Mutations in a nanobody against a stress-response A/B barrel protein

The nanobody covered an exposed β-strand, a neighbouring loop and a helical face of its target, a stress-response A/B barrel domain-containing protein from Mycosphaerellales. All structures and binding outcomes here were predicted, not measured.

Target sequence: MPIQRSTCFKLKSPEDAQNMIDAYKTVEQTQQRVSVPLQRAETDSRTYTESEHSTQDGKPYILSVRAHRTLDDPRSQGYNFIANTTFANMEDVKYYDEHCEAHQKLKVFAKDKVAGPPLVLHVET

Starting nanobody: EVQLVESGGGLVQPGGSLRLSCAASGFSLSSFSRIHWVRRAPGKGEELVARLWVETGVTYYADSVKGRFTISADISKNTAYLQMNSLRVEDTAVYYCARVEYPSGMTPRRYYTIHWGQGTLVTVSS

Computed backbone of the complex, before any changes:
């Protein structure tokens, strides 16, 4: 059962809405489910530090991303921006929250534009 | 030169606690880093125990340790920690700290750099 997630923000400045829309387009374009190799070299080494470079080949997993500024309504309780993301299942939602690099970059980008935590709602559709 | 040095391992009885440290040099923990604690138990592959996205504070824990282990970082000491409480025999492993470089731009790269520490042994035994 697909999961639709609505994430509602209180943007500090309505002028930031276009920047947030663009950031969510980048999330849509760059989101991937990726298996990061956590294996060290096959030989056991007791006292070393090593650097590795890993090639990342991920697959898109988010079914859709739509982001909008809201229309004015006094019942909106200060929320003025909404992102709607659709996932195939709750496991992909968990991935988005815990592992997704594109989502983490979005959070860093949004940090100085929001006036508090978002309202996050999930529904089956 | 990037280095990670783990410490704080040792022998502890079941139900006990240990705090592992991961001292970083050659980079700042505040610079787009994912810090992982990974363990390898005898006869098993590597298991991701915990991850911290340093910039956002988002954490992940394996189900086997959730509620017992806590990952954290002290930016002023450039050191990450794993607090391990209510230890069990099955937590016996070599614990590694790893840094996965997290590129600053919105565009993902095809590859990333992983730096590993040397590991520290934790033995949980009566």

Numbering is sequential along each chain, and residues belong to the binder unless marked as the target's. Each round was compared with the parent sequence, the best design up to that point, and mutations were carried forward only where stated.

Round 1 combined Y102P and M106W in CDR3, where the tyrosine had contacted target E101, Q104 and K105, and the methionine target T26 and K105. The pair made the nanobody a poorer predicted binder. W106 kept the methionine's partners while P102 held no steady contact, suggesting that proline was the costlier change.

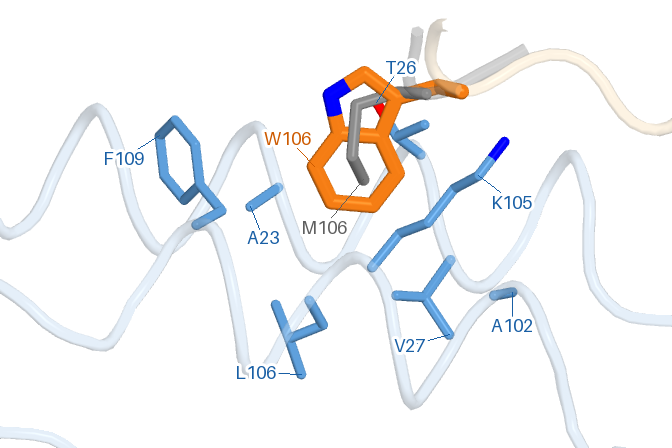
M106W near target T26, K105 and F109, with the old side chain gray, the new one orange and target residues blue. These views use one predicted model apiece and draw its polar contacts as dashes; the description keeps to bonds found in a majority of the models.

Round 2 introduced R51Y and T56L in CDR2, replacing hydrogen bonds from R51 to target E98 and H99 and from T56 to target Q104. The modelled interaction was severely undermined. No reliable pose emerged, although the loss of those polar contacts was a plausible cause.

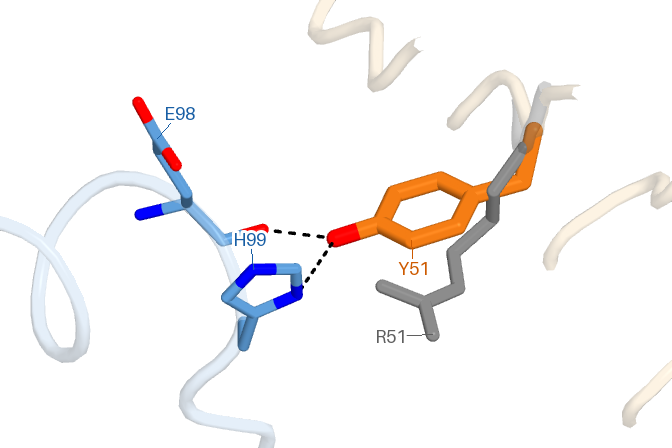
R51Y near target E98 and H99.

Round 3 made Y111P and I114V in CDR3. Y111 had grazed target H53 to T55, and I114 had paired its backbone with target E52. The mutations produced about equivalent predicted binding. V114 paired with target Y48 instead and lay against target L38 and E50, implying that the strands could align in more than one way.

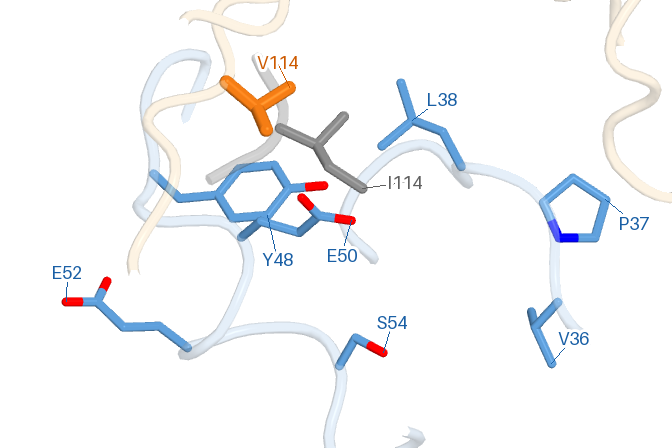
I114V near target L38, Y48 and E50.

Round 4 tried I114V again with Y102L, removing the ring that lay against target E101 and K105. This did not appreciably alter the predicted association. L102 still reached target E101, and V114 paired with target S51. Leucine apparently filled enough of the tyrosine's place.

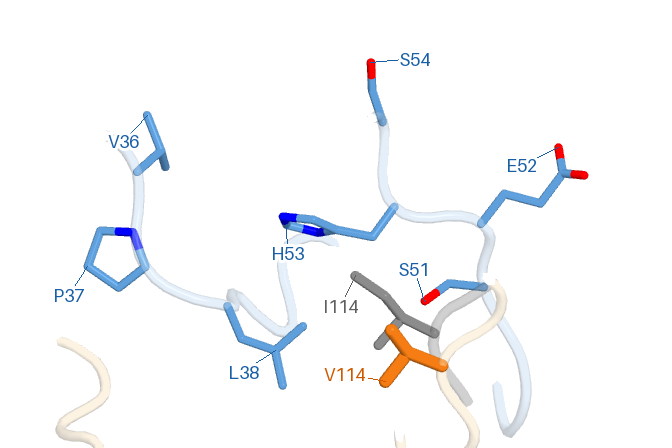
I114V near target L38, S51 and H53.

Round 5 placed Y112L and T113H in CDR3, where Y112 had paired with target S54 and touched target Q56, and T113 had hydrogen-bonded to target H53. The complex was predicted to be less stable. Its pose was too uncertain to show why.

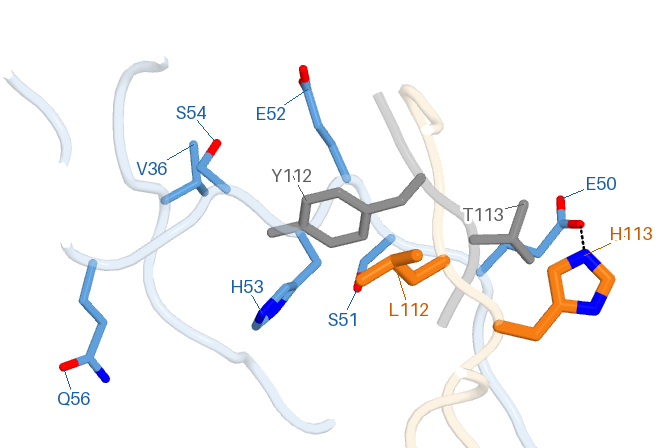
Y112L and T113H near target E52, H53 and S54.

Round 6 changed the same strand-facing residues through Y112M and T113S. The computed effect was strongly unfavorable for binding. Again no dependable pose formed, and the shared loss of Y112 hinted that its ring mattered.

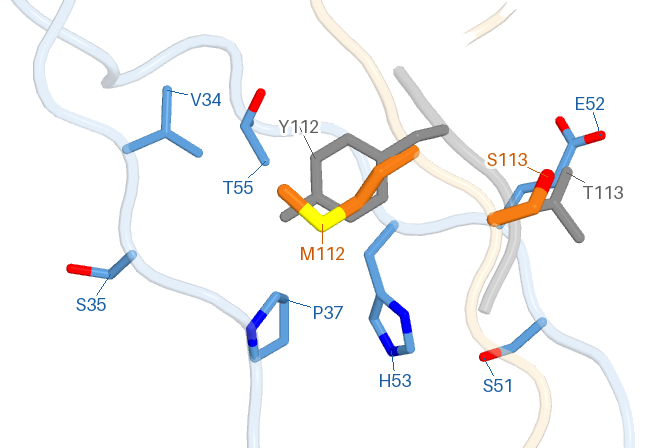
Y112M and T113S near target V34, P37 and H53.

Round 7 combined W53R in CDR2 with P103A in CDR3. W53 had bonded to the backbone of target E98 and rested on target E101 and Q104, while the P103 backbone had bonded to target K105. The nanobody became a far poorer predicted binder. It could not be placed reliably, perhaps for want of the broad indole surface or proline's rigidity.

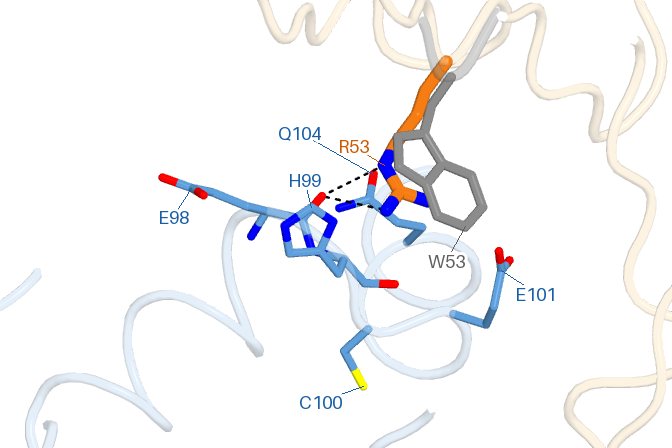
W53R near target E98, E101 and Q104.

Round 8 introduced W53Q and Y102R, replacing two rings that flanked target E101. The predicted interaction was badly undermined. The pose was unresolved, but the result again suggested a need for tryptophan against this helix.

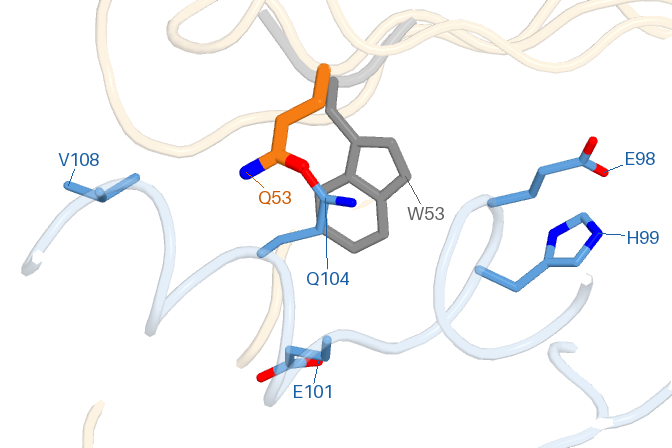
W53Q laid onto the parent pose, near target E98, E101 and Q104.

Round 9 paired S28T, at a CDR1 position without steady contact, with Y111N at the edge of the target strand. Together they produced tighter predicted binding and entered the parent sequence. T28 stayed clear, N111 only brushed target H53 and S54, and framework W116 gained contact with target Y48. These contacts did not clearly explain the gain.

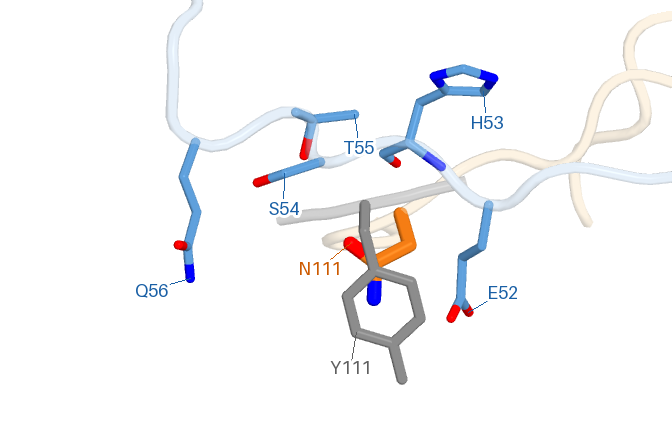
Y111N near target H53, S54 and T55.

Round 10 made R110L and N111R, at CDR3 positions that had only skimmed the target around H53 and S54. The pair greatly weakened the predicted association. No trustworthy pose remained to reveal the cause.

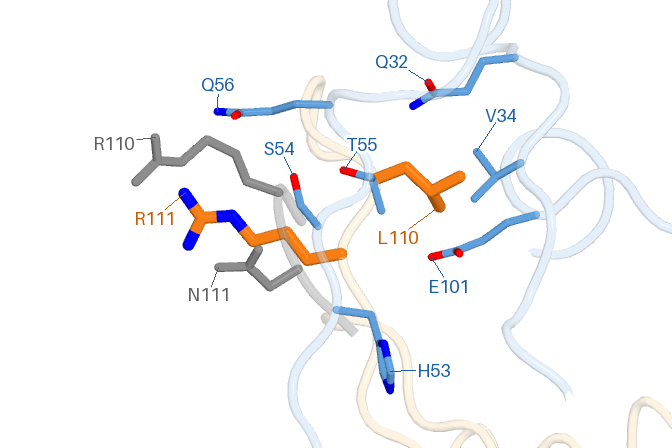
R110L and N111R laid onto the parent pose, near target H53, S54 and T55.

Round 11 combined N111R with R51N, removing the arginine that bonded to target H99. The modelled complex was more stable, and both mutations were kept. R111 formed a salt bridge with target E52, and as N51 withdrew, R34 in CDR1 hydrogen-bonded to target E98 and H99. Either rearrangement could have helped, and R110L now seemed the likelier liability in round 10.

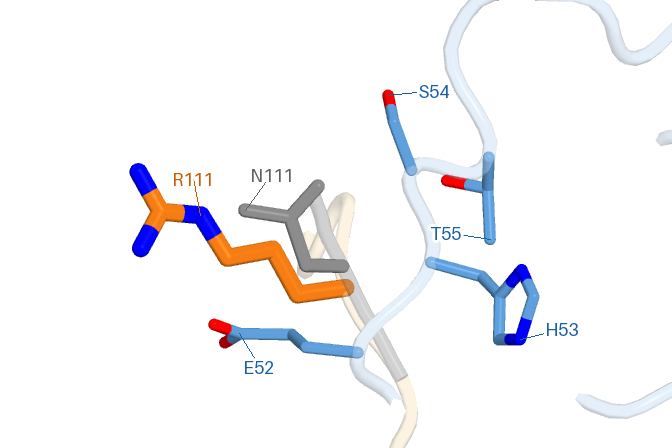
N111R near target E52 and H53.

Round 12 introduced R110Q and I114H. The old backbones had paired with target T55 and S51, respectively, and I114 had nestled against target P37 and H53. The predicted effect on binding was very unfavorable. Both pairings survived, but H114 lost the isoleucine's packing, suggesting a need for an aliphatic side chain. Losing the charge at 110 may also have contributed.

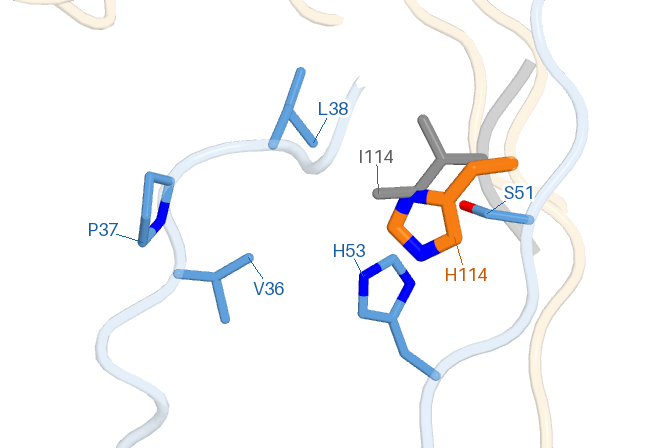
I114H near target P37, S51 and H53.

Round 13 made E55R and Y112R. E55 in CDR2 had touched target V108, and Y112 by now lay among target V34, V36, P37, H53 and T55. The variant was a much poorer predicted binder. In a shifted pose, R55 approached the like charge of target K111, and R112 formed salt bridges with target E50 and E101. Repulsion and lost hydrophobic packing probably outweighed those bridges.

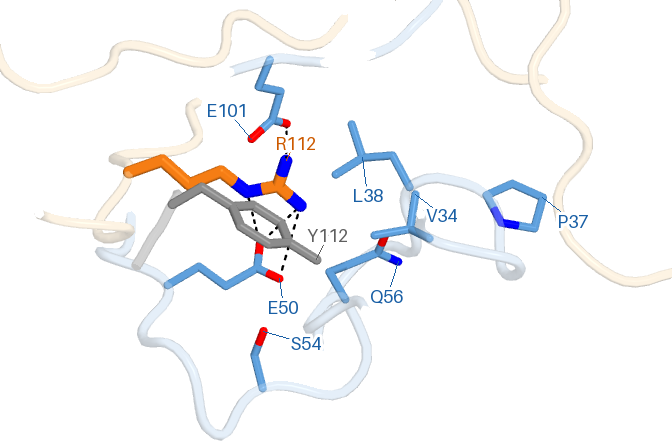
Y112R near target V34, E50 and E101.

Round 14 combined the reversion N51R with Y102F, where N51 had grazed target H99 and Y102 had leaned on target E101. The computed interaction was heavily undermined. The pose moved, and R51 regained target H99 while R34 lost its bonds to target E98 and H99. F102 kept its contact, so competition between the arginines was plausible, though the missing hydroxyl could not be excluded.

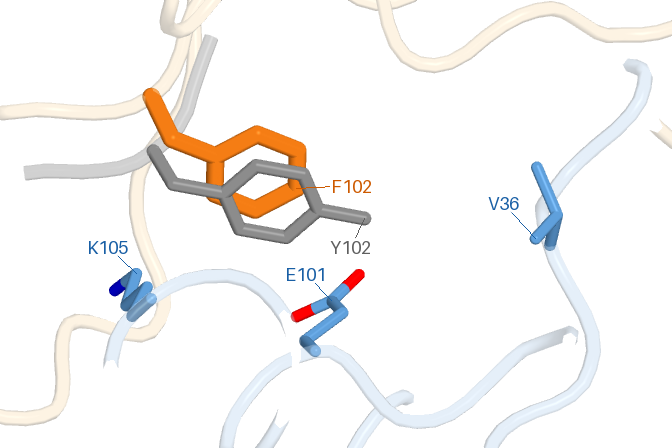
Y102F near target V36, E101 and K105.

Round 15 introduced W53Y and R111G, altering the ring on the target helix and removing the salt bridge to target E52. This produced far looser predicted binding. The binder shifted, Y53 lacked the bond to target E98, and the G111 backbone bonded to target Q32. The smaller ring and lost charge may both have counted.

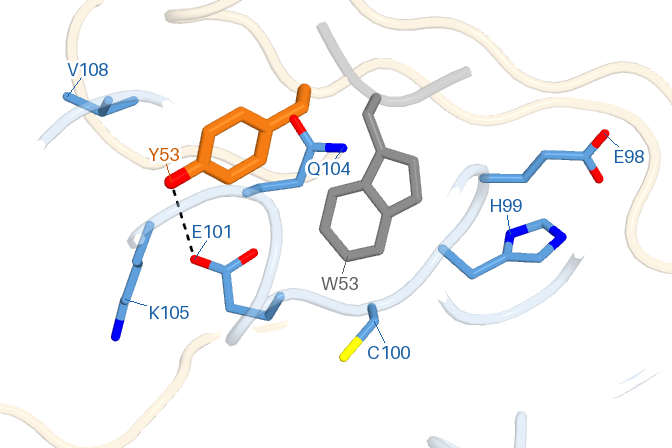
W53Y near target E98, E101 and Q104.

Round 16 paired Y102F, beside target E101, with F32K in CDR1, where phenylalanine had covered target Q104, K105 and V108. The pair sharply weakened the predicted association. No pose was convincing, but lysine would probably suit a site beside target K105 and V108 poorly.

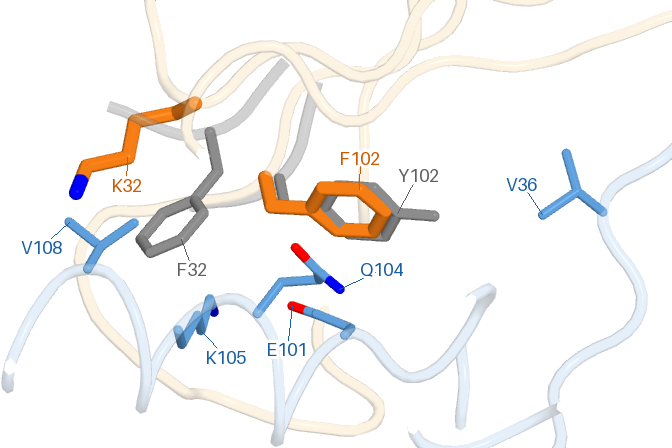
Y102F and F32K laid onto the parent pose, near target E101, K105 and V108.

Round 17 made R109S and T113H in CDR3, where R109 had scarcely reached target T55 and T113 had rested on target E50. The complex was predicted to be more stable, and both mutations were retained. S109 hydrogen-bonded to target T55, E101 and K105, and H113 to target E52. The added bonds probably helped, and the tolerance of H113 here pointed toward Y112L as the problem in round 5.

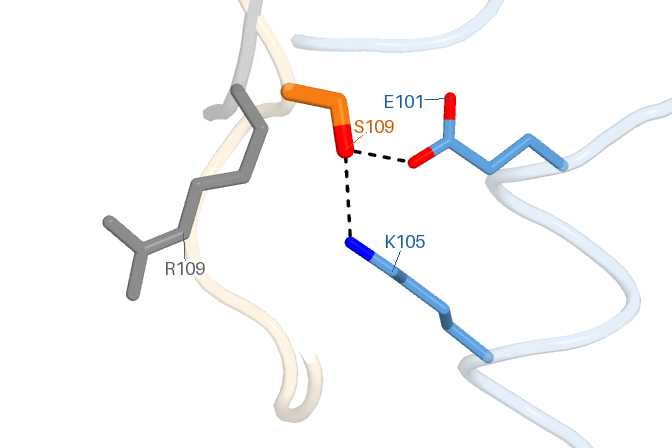
R109S near target E101 and K105.

The best design carried S28T, R51N, R109S, Y111R and T113H. It was predicted to bind far better than the start, with a confidently modelled interface.

Final nanobody: EVQLVESGGGLVQPGGSLRLSCAASGFTLSSFSRIHWVRRAPGKGEELVANLWVETGVTYYADSVKGRFTISADISKNTAYLQMNSLRVEDTAVYYCARVEYPSGMTPSRRYHIHWGQGTLVTVSS

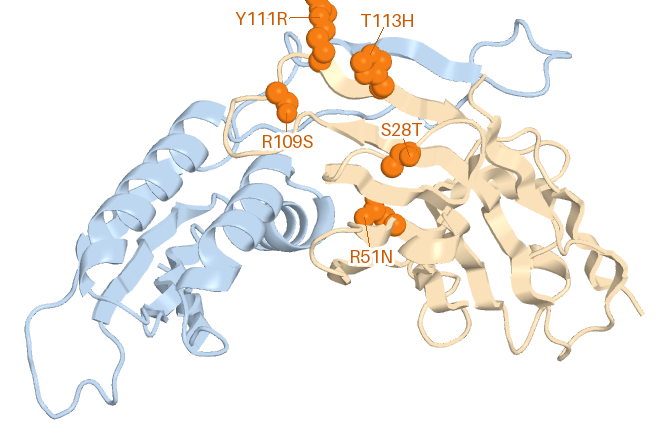
The final complex, with the target pale blue, the binder pale orange and side chains that differ from the start as orange spheres.

The predictions favored a binder that paired its backbone with the target strand through positions 110, 112, 114 and 116. They preferred tyrosine at 112 and an aliphatic residue at 114 against the hydrophobic loop around target P37, with F32 and W53 covering the helical face. Polar positions fared best with a small serine at 109, arginines at 110 and 111, histidine at 113 beside target E52, and a short asparagine at 51 that left room for R34. Changes to avoid included replacing W53 or Y112, adding positive charge at 32 or 55, and placing proline or phenylalanine at 102. Because mutations always came in pairs, each single-position preference remained an inference.